# Redesigning a nanobody against a peptidase A2 domain protein

The target is a peptidase A2 domain-containing protein from the Patescibacteria group, and the sequence here may be just one domain of it.

Target: MPVTFPFKKEKSAIFGVIQRPIAEVLFQHTEKDLWQPITMLVDTGADYTLLPKFLASVLGVKLVKEVRVIVTKGVGGQSRVFLLKKAVRVKIGDFTRQIPVGFLDNNFIPPLLGRQAFLETFKVTFDRFTVTFE

Starting nanobody: QVQLQESGGGLVQPGGSLRLSCAASGFTSRYALMSWVRQAPGEGREWVSDILVLDGYTYYADSVKGRFTIARDNVKNTLYLLMDSLKSDDTAVYYCARFDPDDGFFTSTEYWGQGTQVTVSS

In silico complex, binder last:
């Protein structure tokens, strides 16, 4: 079954009101029998799904044993990404995927829903401030 | 009403120690990140250390690793920064910060204290 999300309206200092493509994605907790809903920015520019660091605790991820640390460079300097060694099970509507997930050492970004094993496996349609996955 | 209040700053000699405290009141989210951030005169803010409220996991900037310890007292709702082996370049205003996510974890509300001065000089 296709699943559709309306864009999220946000204030912008430059443009007044902007609308961002979002999706609600359920992430399987690593230790509990629990599916955690996370609202994510649909980001075709992201190679893989990237979460702010604090979500590791929410998902039961230990950022020492279960991750590989990589360093990225951005406008504000270097940032660390804690790339999870094992794929994470996620759900969107009735669809289930296993995806790579990184945790960014920066809590000031929204969760980013990226291409590897997720966006590239769907027909993703942006239409009149909605996004649909089928 | 939410509040963050730092204390414990002061003048200390190189090699000395200080303990900073941050009293937190009025907060309800258990998914928060709490941080210490410092600002030296004429410089931008520099991240020092984080602690995740949910499980107590900690992170440190390379410049302070091994010398500083972040800790949280869950009963008192108080964040600490234990600073050892202080150097002159640790001189800064130290801010306590808390980042409370919304229900979808898409955005966070930021709360900042007023800061406490730490001065390391001989």
């Amino acid at each position: 079954m296709p699943v559709t999300f309306p864009f999220k309206k946000e204030k912008s200092a430059i443009f007044g009101v902007i609308q961002r493509p979002i999706a609600e994605v359920l992430f399987q907790h690593t230790e509990k029998d629990l599916w955690q809903p996370i609202t994510m920015l649909v980001d075709t520019g992201a190679d893989y799904t990237l979460l702010p660091k604090f979500l590791a605790s929410v998902l039961g991820v230990k950022l020492v044993k279960e991750v590989r640390v990589i360093v990225t460079k951005g406008v504000g300097g270097q940032s660390r990404v804690f790339l999870l060694k094992k794929a994470v099970r996620v759900k969107i509507g009735d669809f289930t995927r296993q995806i790579p997930v990184g945790f960014l050492d920066n809590n000031f970004i929204p969760p980013l829903l990226g291409r590897q094993a997720f966006l590239e496996t769907f027909k993703v349609t942006f239409d009149r401030f909605t996004v649909t996955f089928e | 009403q939410v509040q963050l209040q730092e204390s414990g700053g002061g003048l200390v000699q190189p090699g000395g120690s200080l303990r900073l405290s941050c009293a937190a009141s009025g907060f309800t989210s258990r998914y928060a990140l709490m941080s210490w951030v410092r600002q030296a005169p004429g410089e931008g803010r520099e991240w020092v250390s984080d602690i995740l409220v949910l499980d107590g996991y900690t992170y440190y900037a390379d410049s302070v690793k091994g010398r500083f310890t972040i800790a949280r007292d869950n009963v008192k709702n108080t964040l600490y920064l234990l600073m050892d082996s202080l150097k002159s370049d640790d001189t800064a205003v130290y801010y306590c910060a808390r980042f409370d996510p919304d229900d979808g974890f898409f955005t966070s509300t930021e709360y900042w204290g007023q800061g406490t001065q730490v001065t390391v000089s001989s």

The site on the target includes a helix carrying Lys53, Phe54, Leu55, Ser57 and Val58, strand residues such as Lys8, Ile22 and Thr39 to Leu41, and a loop with Asn107, Phe108 and Pro110. Numbering runs sequentially along each chain, not by an antibody scheme. All structures and outcomes are computed predictions, with nothing measured in the lab.

Each round makes a substitution in the reference, the best design so far, which is initially the starting nanobody.

## Round 1: Phe106 to Ile

Q: What happens when Phe106, in the binder's CDR3, becomes Ile?

A: The design ranks far worse, and Phe stays. Its ring lies against target Lys8, Ile22, Thr39, Met40, Leu41 and Pro110, whereas the Ile variant cannot be placed reliably. A shorter, branched side chain probably fills this pocket poorly.

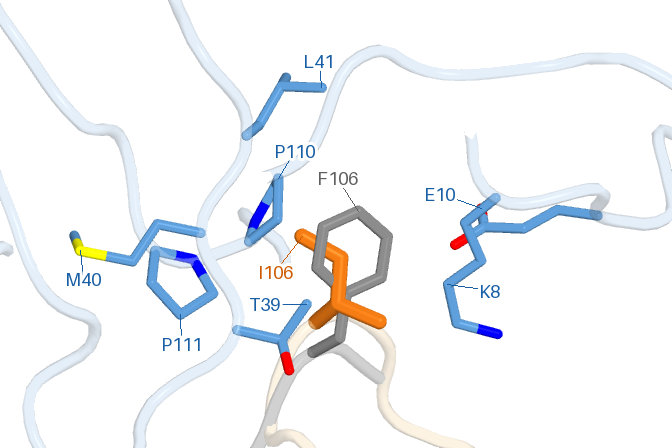
Phe106 to Ile, with the old side chain in gray, the new in orange, and target residues including Lys8, Thr39 and Leu41 in blue. Here and below, any dashes link polar atoms that lie close in one sampled model; the text follows the consensus of the predictions, so the two can differ.

## Round 2: Gly104 to Ala

Q: How does Gly104 to Ala in CDR3 fare?

A: It brings a large predicted loss and is dropped. Glycine forms a backbone-to-backbone hydrogen bond with target Thr39, while Ala leaves the binding mode uncertain. Even a methyl group may crowd the strand or restrict the loop's shape.

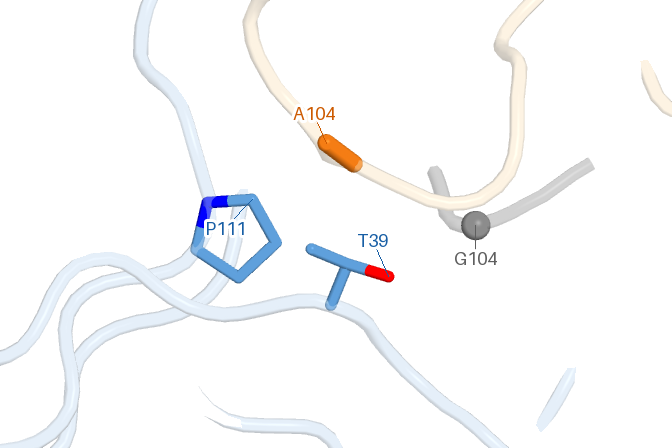
Gly104 to Ala, overlaid on the reference pose beside target Thr39 and Pro111.

## Round 3: Phe106 to Trp

Q: What does a larger ring do, with Phe106 to Trp?

A: It scores below the reference, so Phe remains. The packing around target Ile22 and Leu41 gives way to an unreliable placement. The double ring may be too bulky for the pocket.

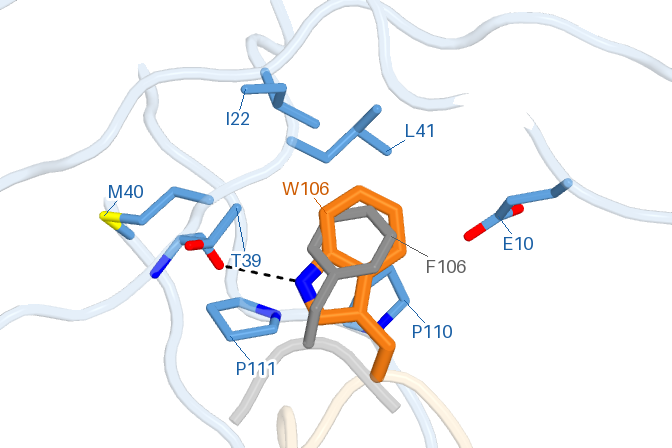
Phe106 to Trp, with target Ile22, Thr39, Leu41 and Pro110.

## Round 4: Asp50 to Tyr

Q: In CDR2, what comes of Asp50 to Tyr?

A: The variant is expected to be a much weaker binder and is set aside. Asp forms a salt bridge with target Lys53, but Tyr yields no dependable complex. Lost charge, added bulk or both could be responsible.

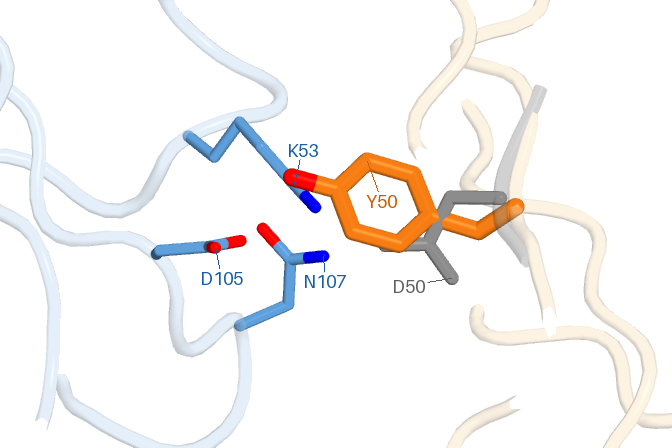
Asp50 to Tyr, overlaid on the reference pose near target Lys53, Asp105 and Asn107.

## Round 5: Ala32 to Gly

Q: How does Ala32 to Gly in CDR1 compare?

A: It ranks better and becomes the reference. Ala has no consistent contact with the target, and Gly only grazes its Phe54. Elsewhere, binder Leu54 gains packing against target Val58, while binder Asp55 settles against target Ser57 and forms a salt bridge with Lys62. The benefit seems indirect: removing the methyl may let neighboring CDR2 sit closer to the helix.

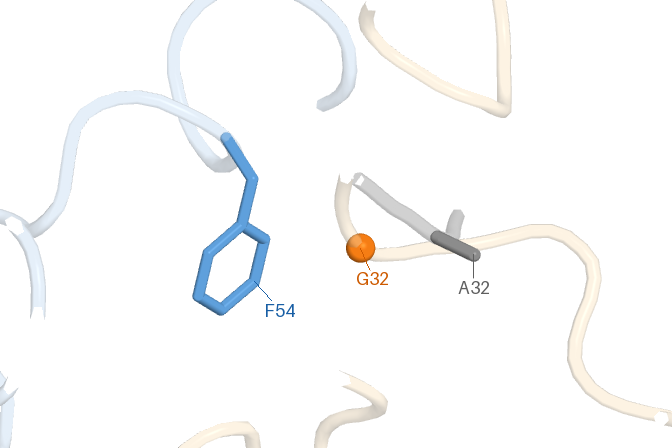
Ala32 to Gly beside target Phe54.

## Round 6: Ser108 to Leu

Q: With Gly32 in place, what does Ser108 to Leu do in CDR3?

A: It gives a predicted gain and is carried forward. Ser only brushes target Phe54, whereas Leu rests against both Phe54 and Phe108, plausibly because a larger nonpolar side chain covers these rings better. Binder framework residue Trp47 also reaches target Phe108. The gain comes although binder Asp50 and Asp55 lose their salt bridges and Asp55 its packing against target Ser57.

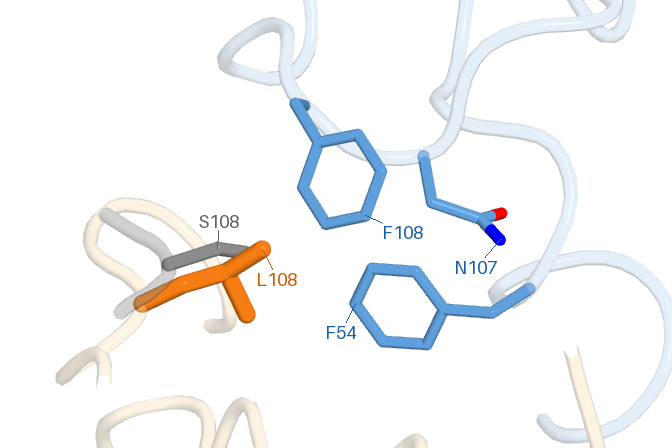
Ser108 to Leu, with target Phe54, Asn107 and Phe108.

## Round 7: Phe106 to His

Q: What about a polar ring, with Phe106 to His?

A: It ranks about level with the reference, which keeps Phe. His retains packing with target Lys8, Ile22, Thr39 and Leu41, loses Met40 and Pro110, and adds hydrogen bonds to Glu10 and the Thr39 backbone. Binder Asp50 gains contact with target Phe108, while binder Pro101 and Leu108 leave target Phe54. The new polar bonds may offset the lost packing.

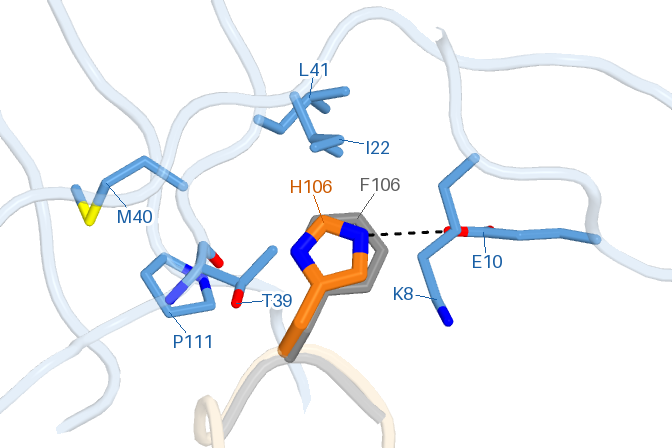
Phe106 to His, with target Lys8, Glu10, Ile22 and Thr39.

## Round 8: Pro101 to Val

Q: How does CDR3 respond to Pro101 to Val?

A: The variant falls far below the reference, and Pro stays. Pro sits against target Phe54, but with Val no trustworthy arrangement emerges. Proline's ring restricts the backbone, so it may hold CDR3 in a shape that suits the site.

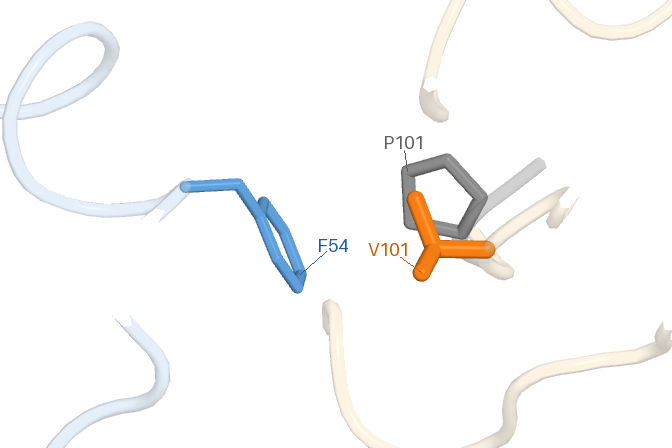
Pro101 to Val beside target Phe54.

## Round 9: Leu52 to Tyr

Q: What follows from Leu52 to Tyr in CDR2?

A: A predicted loss follows, so Leu is retained. Leu contacts target Phe54, and Tyr reaches both Phe54 and Ser57. Binder Leu108 also gains target Asn107. However, binder Trp47 loses target Phe108, and binder Leu54 loses target Ser57 and Val58. The larger ring seems to make its extra contact at its neighbors' expense.

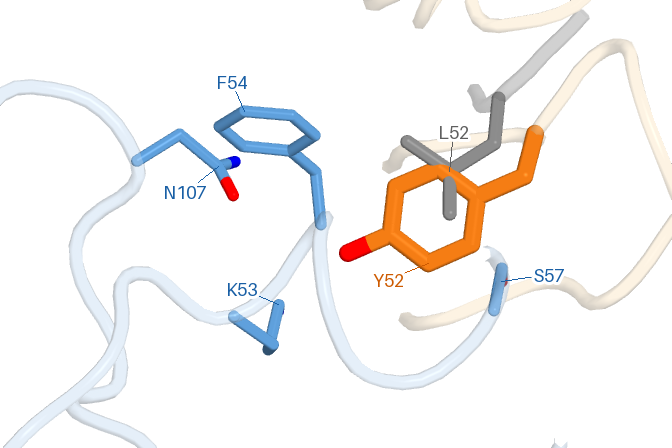
Leu52 to Tyr, with target Lys53, Phe54, Ser57 and Asn107.

## Round 10: Tyr31 to Thr

Q: Where does Tyr31 to Thr in CDR1 land?

A: It ranks worse and is not kept. Tyr leans on target Val58, while Thr merely skims Phe54. Thr is probably too short to cover that end of the helix.

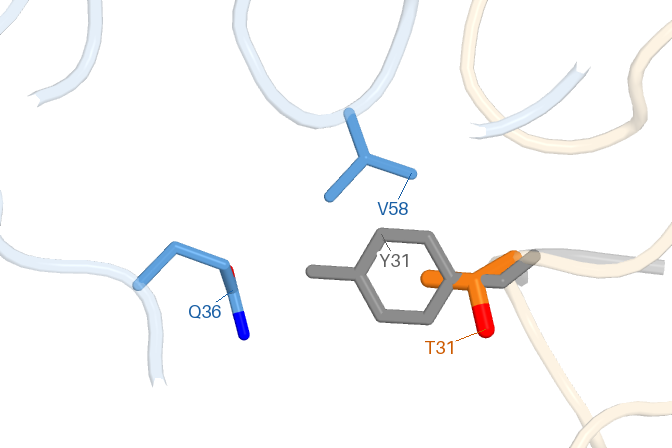
Tyr31 to Thr near target Gln36 and Val58.

## Round 11: Phe99 to Arg

Q: What is the effect of Phe99 to Arg in CDR3?

A: This design is expected to be a much stronger binder and becomes the reference. Like Phe, Arg lies against target Phe108, but it also hydrogen-bonds to the backbone of Asn107. Binder Tyr59 gains target Phe54, although binder Pro101 loses that contact and binder Leu108 leaves both target rings. Arg probably suits this loop because it can cover a ring while donating a hydrogen bond to a nearby carbonyl.

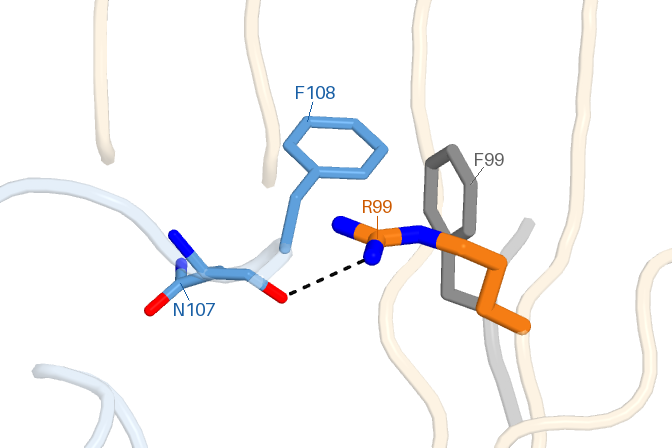
Phe99 to Arg, with target Asn107 and Phe108.

## Round 12: Phe106 to Thr

Q: With Arg99 in place, how does Phe106 to Thr do?

A: It scores far below the reference and is discarded. Phe spans the pocket from target Ile22 to Pro110, whereas the Thr variant finds no convincing placement. A small, branched, polar side chain likely leaves much of that space empty.

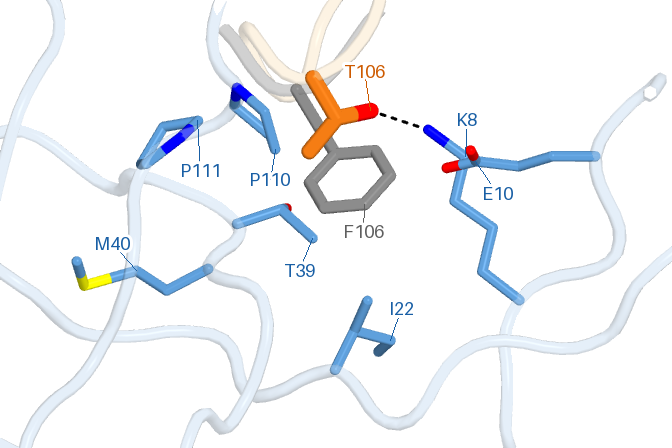
Phe106 to Thr, with target Ile22, Thr39, Met40 and Pro110.

## Round 13: Phe106 to Leu

Q: What does Phe106 to Leu change?

A: The design ranks worse, so Phe stays. Leu keeps only target Lys8 and Thr39, losing Ile22, Met40, Leu41 and Pro110. A new salt bridge from binder Asp102 to target Lys8 apparently cannot compensate. Since polar His holds level and nonpolar Leu does not, a flat ring of suitable size seems to matter more than hydrophobicity alone.

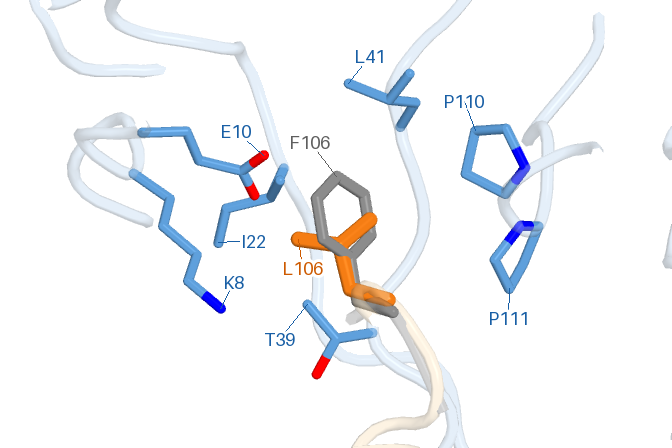
Phe106 to Leu, with target Lys8, Ile22, Thr39 and Leu41.

## Round 14: Tyr31 to His

Q: Back in CDR1, how does Tyr31 to His fare?

A: The predicted loss is large, and Tyr remains. Both rings contact target Val58, so the local contact does not explain the result. Binder Leu54 loses target Ser57 and Val58, and target Phe54 gains binder Leu108 but loses Tyr59. A looser fit of CDR2 against the helix may contribute.

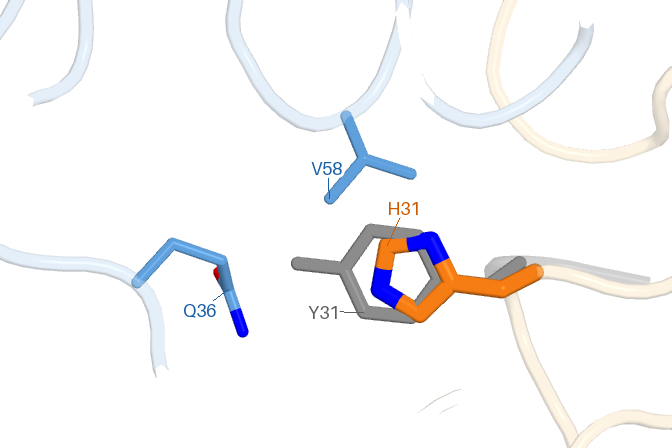
Tyr31 to His near target Gln36 and Val58.

## Round 15: Gly104 to Arg

Q: What results from Gly104 to Arg in CDR3?

A: It ranks far worse, leaving the reference unchanged. Arg keeps the backbone hydrogen bond to target Thr39 and adds a salt bridge with Glu24 and packing against Pro37. Binder Leu108 again replaces Tyr59 on target Phe54. These contacts do not account for such a drop. Given that Ala also does badly, the loop may need a backbone shape that glycine adopts most easily.

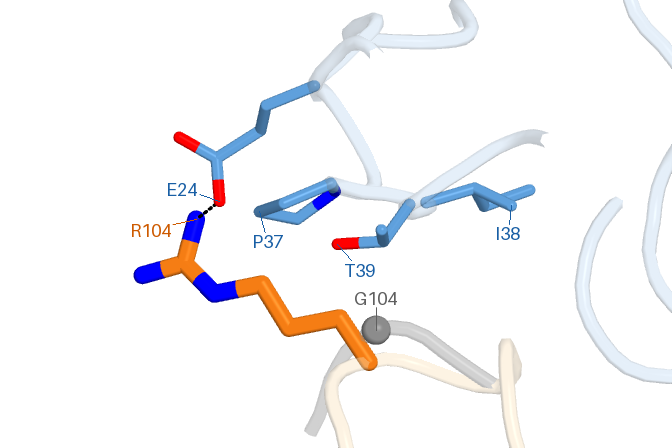
Gly104 to Arg, with target Glu24, Pro37, Ile38 and Thr39.

## The final design: Ala32 to Gly, Phe99 to Arg and Ser108 to Leu

The best design is the one from round 11. It ranks far better than the starting nanobody, and its interface is predicted with confidence.

Final nanobody: QVQLQESGGGLVQPGGSLRLSCAASGFTSRYGLMSWVRQAPGEGREWVSDILVLDGYTYYADSVKGRFTIARDNVKNTLYLLMDSLKSDDTAVYYCARRDPDDGFFTLTEYWGQGTQVTVSS

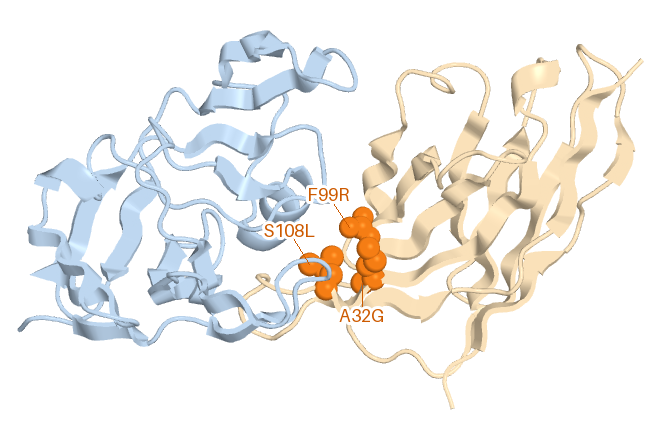
The final complex, with the target in pale blue, the binder in pale orange and the substituted side chains as orange spheres.

## What this target wants from a binder

At the target's strands, the predictions favor binder Gly104, bonded backbone to backbone with target Thr39, and a single flat ring at binder position 106, either Phe or His.

Along the helix, they favor nonpolar cover for target Phe54 and Val58, supplied by binder Tyr31, Leu33, Leu52, Leu54, Tyr59 and Phe105. Of these, only positions 31 and 52 are tested, and both prefer their original residue.

At the target's Asn107 and Phe108, they favor binder Arg99, which combines packing with a hydrogen bond. Binder Asp50, which ends up hydrogen-bonded to target Asn107, is preferred over Tyr. Binder Gly32 and Pro101 may help through loop shape. Binder Leu108 is a predicted gain when introduced, but its packing disappears once Arg99 arrives, so its final contribution is unclear.

The predictions argue against branched or oversized side chains at binder position 106, Ala or Arg at 104, Val at 101, smaller residues at 31, and Tyr at 50 or 52. An added salt bridge does not by itself make a design rank better, and preserving the fit appears to matter more.